Editing a nanobody against molybdopterin synthase

The target is the catalytic subunit of molybdopterin synthase from Gammaproteobacteria: MISIQQADFDVAAEYAALRDADPGAGAIATFSGLVRDSGDLSGVTGLFLEHYPGMTEQVIQGLIDEASSRWDVRRVRVIHRVGALALCDQIVFVGVSSAHRGDAFAACQFIMDALKTSAPFWKKEQTEEGEHWVEQKASDVERTDAWS

The binder starts as this nanobody: QVQLVESGGGLVQAGGSLRLSCAASGFISGIVAMAWFRRAPGKEREFVAAIAFVRDSTYYADSVKGRFTISRDHAKNTVSLQMNSLRPEDTAVYYCAARQLGPDDDAYWDDTVYWGQGTRVTVSA

Computed backbone of the complex, before any changes:
Amino acid sequence: MISIQQADFDVAAEYAALRDADPGAGAIATFSGLVRDSGDLSGVTGLFLEHYPGMTEQVIQGLIDEASSRWDVRRVRVIHRVGALALCDQIVFVGVSSAHRGDAFAACQFIMDALKTSAPFWKKEQTEEGEHWVEQKASDVERTDAWS
Amino acid sequence: QVQLVESGGGLVQAGGSLRLSCAASGFISGIVAMAWFRRAPGKEREFVAAIAFVRDSTYYADSVKGRFTISRDHAKNTVSLQMNSLRPEDTAVYYCAARQLGPDDDAYWDDTVYWGQGTRVTVSA
């Protein structure tokens, strides 16, 4: 149950698809990711996510398969938006049903965390003046070698 | 801040090979993926290849699959793109990109993307 799409989606319909006609489900865990204002004074009004159809779905299916091998997972629904997104827009929905609340939470969190690190989405920020590459504000300089 | 420096671009005949390198420096903690993009004259930038750091998982655009190989040198903080069987349509400026996670409690998509200045690859017929 994977959808990579530009259009918005209905969370209530996604929840119903997890719940309906499954008397073995004891818990549903969900995550919704939103576009928020980072507090950046650069005039950022949203973001643009580049998408690579086919490849992205295979990555996400692999994450779902791994979660299902680790936990007692009944149903999974993943919706991820791409393209132009405005502040407050929904980016992503991850929903998991299980017989057990612990498994529902763990699988949902695993899928959400793994999407952030593994899925091949690439950000380009949008501003009032149009799309362009925006240099990010420098953070505290700390030499931590993530490669060692 | 992360700085990315590309190298290895140049002129090569069709059928030849080049190896691009991208060195990452500065505050590199939390980088979770690096990628190559390219922009041909008169065209929009397009994805070429990426490597996700968790398991060194690699991804390729269909147009380069089987010809290009992205790899990571953990000791040197570099990502390389081996480009074999080059074609004139591979002519472009090649850009390195890095994706760095924000702090754990931040929004789902608060990642920072850093870009290199690009290195030019020209493939002659």

The site combines target helices (Met55, Val59, Lys116 to Ser118), strands (Phe31, His80, Val92, Trp122, Lys123) and loops (Arg36, Tyr52, Ala119 to Phe121). Numbering runs sequentially along each chain, with no antibody scheme. All structures and binding effects here come from computation rather than measurement.

Each step edits the reference, the best binder so far, and is compared with it. Residues belong to the binder unless marked as the target's.

Q: What happens with glutamine in place of Arg99 and tyrosine in place of Asp106, both in CDR3?

A: Computed binding drops sharply. In the reference, Arg99 hydrogen-bonds to the backbone of target Lys116, Ala119 and Phe121, while Asp106 forms a salt bridge with target Arg36. Shorter glutamine probably cannot span that network, and tyrosine lacks the charge, but no reliable pose emerges and the two effects cannot be separated.

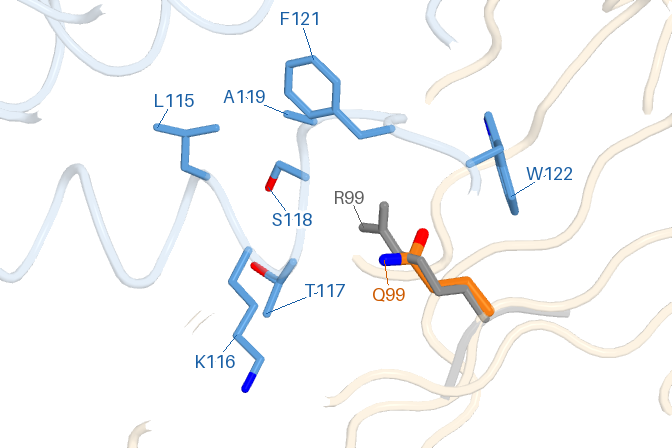
Glutamine (orange) in place of Arg99 (gray), with target residues in blue, including Lys116, Ala119 and Phe121. Only one of the repeated predictions is pictured each time, with dashes for its possible hydrogen bonds; a bond that most other predictions lack is treated as absent in the text.

Q: What about histidine in place of Arg99, with phenylalanine in place of Tyr108, also in CDR3?

A: The modelled interaction gets weaker, again without a dependable pose. Tyr108 ordinarily nestles among target Phe31, Ile91, Val92 and Leu115 and hydrogen-bonds to target His80. Phenylalanine lacks its hydroxyl, and histidine lacks arginine's reach, so either edit could be responsible.

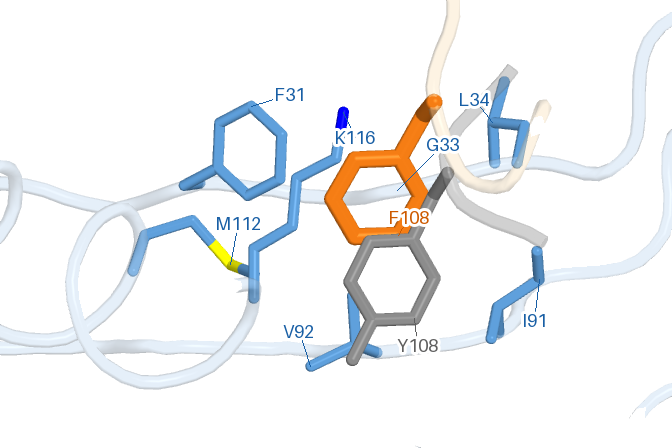
Phenylalanine in place of Tyr108, near target Phe31, Ile91 and Val92.

Q: How does tyrosine in place of Thr112 in CDR3 fare?

A: Computed binding stays about level, so the reference stands. Threonine has no lasting contact, whereas tyrosine lies against target Trp122. As the pose moves, Phe47 also reaches that ring, but Ala35 and Ala97 leave it and Arg99 loses a hydrogen bond. Gains and losses may cancel.

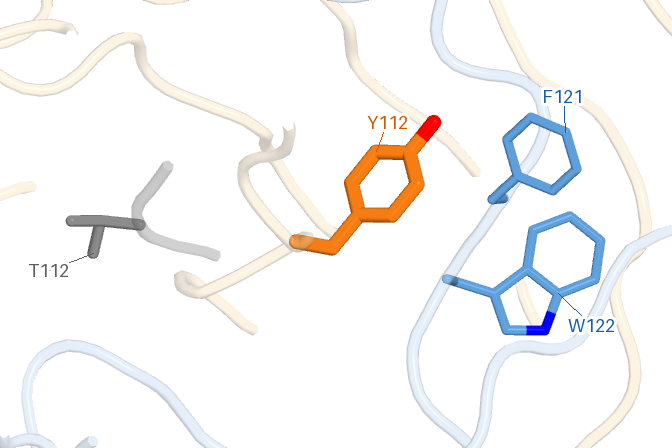
Tyrosine in place of Thr112, near target Phe121 and Trp122, with the old binder laid onto the new pose.

Q: What follows from lysine in place of Tyr59 in CDR2?

A: The modelled interaction becomes far weaker. Tyrosine covers target Met55 and Val59 and hydrogen-bonds to the backbone of target Ser118. The variant cannot be placed reliably, but a flexible, charged side chain plausibly suits this nonpolar helix face poorly.

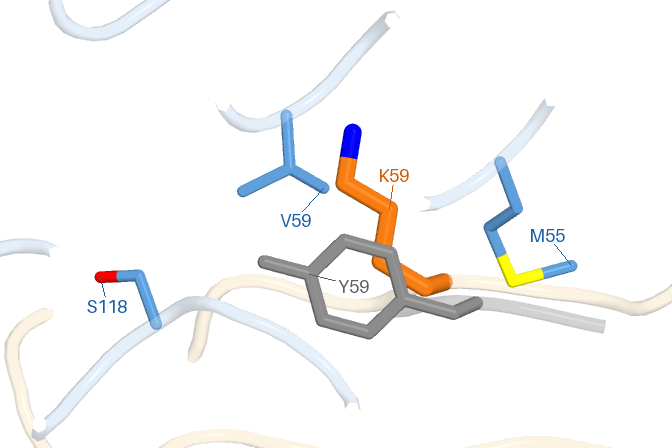
Lysine in place of Tyr59, near target Met55, Val59 and Ser118.

Q: What comes of glycine in place of Asp56 in CDR2, with glutamine in place of Val113 in CDR3?

A: Computed binding goes up, and both edits enter the reference. Glutamine keeps valine's packing against target Trp122 and Lys123 and adds a hydrogen bond to the latter's backbone. The pose adjusts, bringing Ala52 against target Ser118. Neither residue at position 56 makes a stable contact, though glycine could help by freeing the loop or removing a charge, so the credit cannot be assigned.

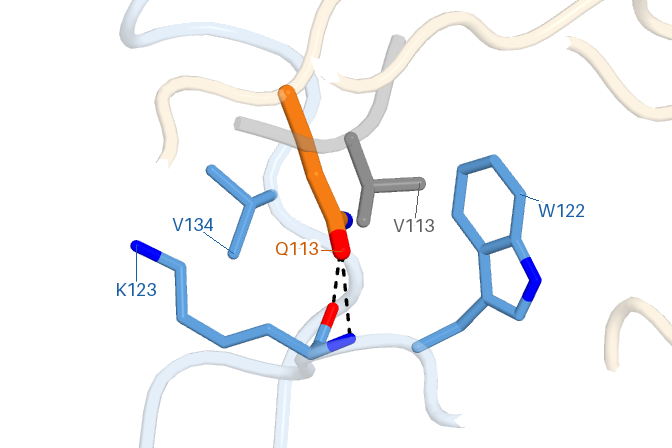
Glutamine in place of Val113, near target Trp122, Lys123 and Val134.

Q: What is the effect of serine in place of Asp110 in CDR3?

A: There is little change in computed binding, and the edit is not kept. Aspartate's salt bridge to target Lys116 disappears, while the backbone of Asp111 gains a hydrogen bond to target Lys123. The bridge may be worth little, or the new bond may compensate.

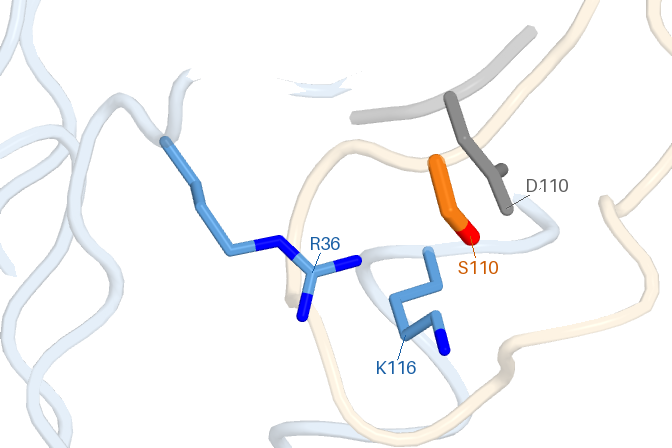
Serine in place of Asp110, near target Arg36 and Lys116.

Q: How about phenylalanine in place of Arg55 in CDR2, with aspartate in place of Ala107 in CDR3?

A: Computed binding goes down. Phenylalanine rests against target Leu63, Ala114 and Ser118 but gives up arginine's salt bridge to target Glu66. Aspartate gains a bridge to target Arg36, while Phe47 and Tyr108 lose some packing in the altered pose. The new charge pair apparently does not cover the losses.

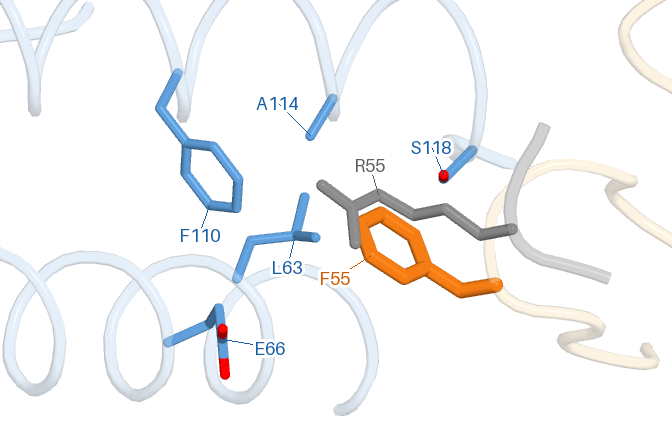
Phenylalanine in place of Arg55, near target Leu63, Glu66, Ala114 and Ser118.

Q: What does isoleucine in place of Ala33 in CDR1 do?

A: It makes the modelled interaction stronger and joins the reference. Both side chains touch target Trp122, and the pose shifts. This lone edit earns the credit, and a likely reason is that a larger nonpolar group fills space that alanine leaves empty.

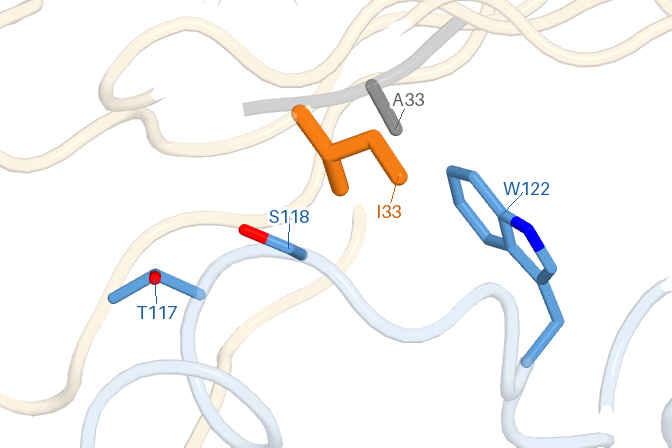
Isoleucine in place of Ala33, near target Thr117, Ser118 and Trp122.

Q: What happens with glutamate in place of Ile33 and tyrosine in place of Gln113?

A: Computed binding falls steeply. Glutamate hydrogen-bonds to target Trp122, but tyrosine loses glutamine's bond to the target backbone, and Arg99 lets go of target Ala119 and Phe121. Burying a charge may be costly, and the bulky ring may displace the binder; this step cannot distinguish them.

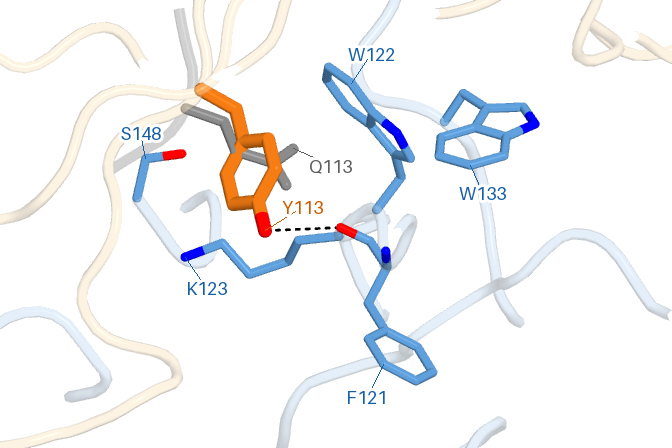
Tyrosine in place of Gln113, near target Trp122, Lys123 and Trp133.

Q: How does tyrosine in place of Ser57 in CDR2 compare?

A: The modelled interaction is about as strong as before, and serine stays. Serine has no consistent partner, while tyrosine reaches target Val59 and Ser118 in a shifted pose. Extra contact alone need not improve a prediction.

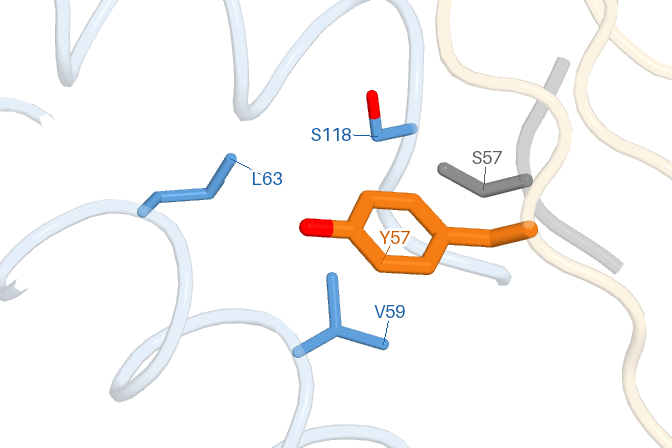
Tyrosine in place of Ser57, near target Val59, Leu63 and Ser118.

Q: And methionine in place of Ala35 in CDR1, together with tyrosine in place of Ser57?

A: Computed binding rises, and the reference takes both edits. Methionine offers target Trp122 a longer, flexible nonpolar surface than alanine. Phe47 joins it there as Ala97 and Arg99 leave the ring, and Ala61 meets target Tyr52. Tyr57 only grazes target Leu63 and Glu66 and was neutral alone, which points to methionine, though cooperation remains possible.

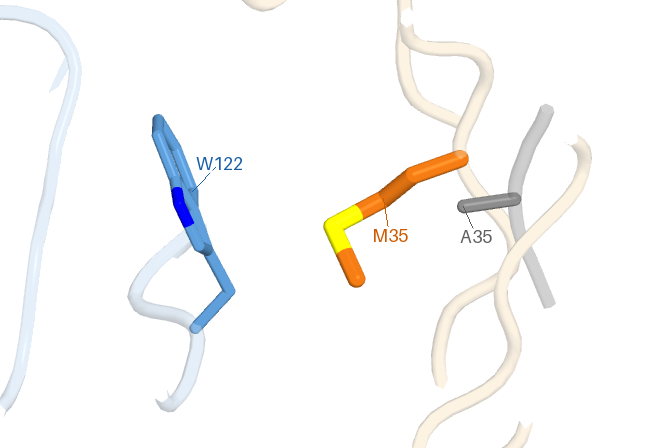
Methionine in place of Ala35, beside target Trp122.

Q: What results from leucine in place of Tyr57?

A: Computed binding hardly moves, so tyrosine remains. Its glancing contact with target Leu63 and Glu66 is lost, and leucine finds no regular partner. This fits a position at the margin of the interface.

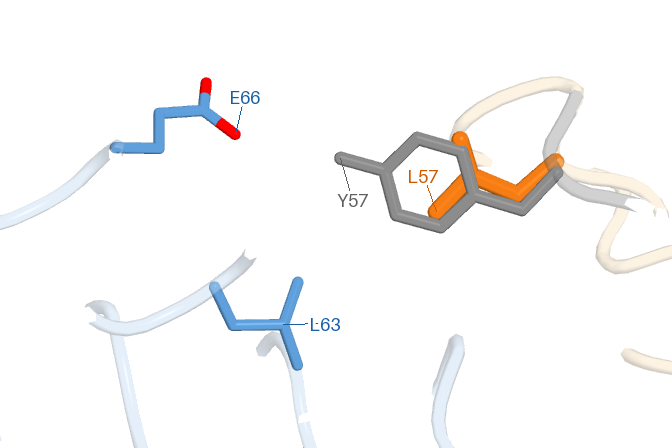
Leucine in place of Tyr57, near target Leu63 and Glu66.

Q: What about aspartate in place of Ala107, now with isoleucine in place of Gln113?

A: The pair weakens the modelled interaction. Aspartate again bridges to target Arg36. Isoleucine, with no amide, loses the hydrogen bond to target Lys123, scarcely reaches that residue and leaves target Trp122. That loss is a plausible cause, but aspartate has now appeared in two setbacks and may contribute.

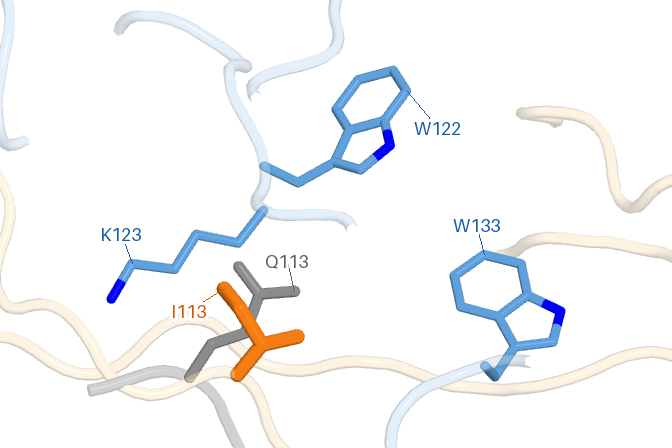
Isoleucine in place of Gln113, near target Trp122, Lys123 and Trp133.

Q: What comes of phenylalanine in place of Tyr108, with glutamate in place of Gln113?

A: Computed binding holds roughly steady, and neither edit is adopted. Phenylalanine loses the hydrogen bond to target His80 but stays against target Phe31, Val92 and Leu115. Glutamate preserves glutamine's contacts, and framework Arg39 gains a salt bridge to target Glu125. Compensation is possible, but the result suggests that histidine at 99 was the greater problem in the second step.

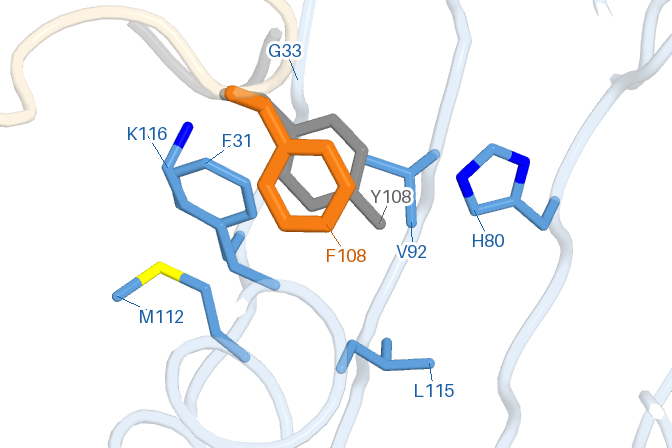
Phenylalanine in place of Tyr108, near target Phe31, His80, Val92 and Leu115.

Q: How does phenylalanine in place of Tyr59 fare?

A: The modelled interaction is essentially unchanged, as is the reference. The hydrogen bond to target Ser118 goes, but the ring still covers target Met55, Val59 and Pro120, and Tyr57 and Leu101 pick up contacts. Set beside the lysine result, this suggests the ring matters more than its hydroxyl.

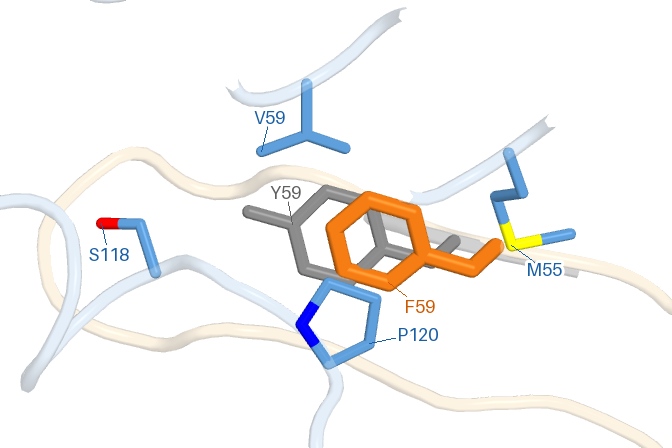
Phenylalanine in place of Tyr59, near target Met55, Val59, Ser118 and Pro120.

Q: What follows from lysine in place of Ala52 in CDR2, with isoleucine in place of Asp106?

A: Computed binding goes down a long way. Lysine adds a hydrogen bond to target Ser118, but Ile33 and Val54 lose their packing in that region, as though the long side chain pries them away. Isoleucine touches target Arg36 but cannot replace the salt bridge. Either edit, or both, could explain the drop.

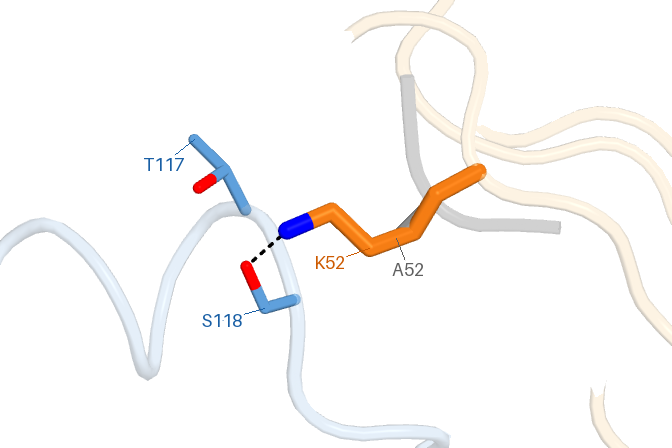
Lysine in place of Ala52, near target Thr117 and Ser118.

Q: What happens with alanine in place of Met35 and serine in place of Ala107?

A: A weaker modelled interaction results. Alanine still touches target Trp122, but Phe47 loses that ring and target Met55, consistent with methionine supporting this cluster. Serine only brushes target Arg36, and the hydrogen bond from the backbone at 107 to target Lys116 disappears, so both edits may contribute.

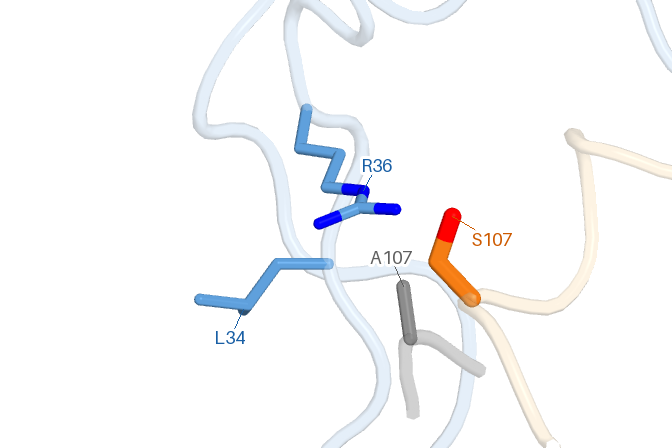
Serine in place of Ala107, near target Leu34 and Arg36.

Q: What is the effect of alanine in place of Ile33 and aspartate in place of Gly56?

A: The modelled interaction gets much weaker. In the current reference, Ile33 sits against target Thr117 and Ser118; alanine holds neither, and Val54 and Arg55 also lose packing there. Position 56 remains without a lasting partner, so contacts do not explain any part it plays.

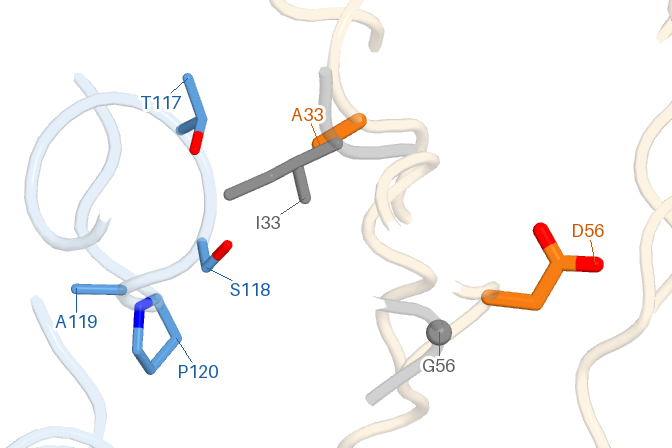
Alanine in place of Ile33 and aspartate in place of Gly56, with target Thr117, Ser118, Ala119 and Pro120.

The best design overall comes from the eleventh step. It carries Ile33, Met35, Gly56, Tyr57 and Gln113, and its computed binding is far stronger than that of the starting nanobody.

Its sequence is: QVQLVESGGGLVQAGGSLRLSCAASGFISGIVIMMWFRRAPGKEREFVAAIAFVRGYTYYADSVKGRFTISRDHAKNTVSLQMNSLRPEDTAVYYCAARQLGPDDDAYWDDTQYWGQGTRVTVSA

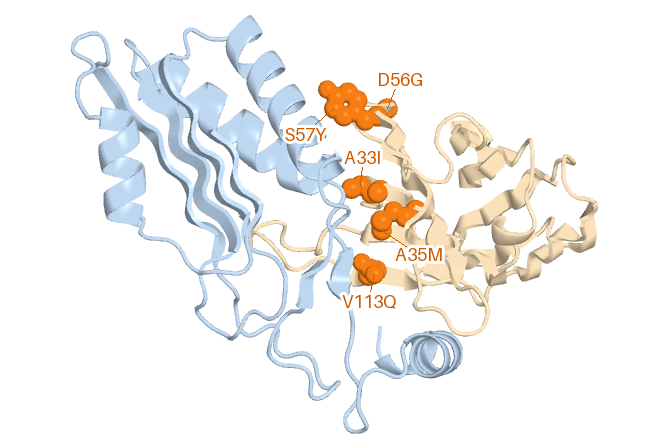
The final complex, with the target pale blue, the binder pale orange and side chains that differ from the start as orange spheres.

Against this target, the predictions favor substantial nonpolar side chains in CDR1: isoleucine at 33 against target Thr117 and Ser118, and methionine at 35 against target Trp122, alongside framework Phe37 and Phe47. They favor an aromatic ring at 59 over target Met55 and Val59. Another ring, at 108, occupies the patch around target Phe31 and Val92, and neither appears to need its hydroxyl.

The favored designs also keep particular polar contacts: Arg99 to the target backbone, Asp106 to target Arg36, Arg55 to target Glu66, and glutamine, or perhaps glutamate, at 113 to the backbone of target Lys123. They have small residues at 52, 56 and 107. These preferences rest on paired edits and are less certain. Positions 57 and 110 tolerate the replacements tried.

The predictions argue against lysine at 59 and, more tentatively, against charge at 33, bulk at 52, or shrinking 33 and 35 back to alanine. They favor edits that preserve the surrounding packing and backbone hydrogen bonds over those that gain one new contact at their expense.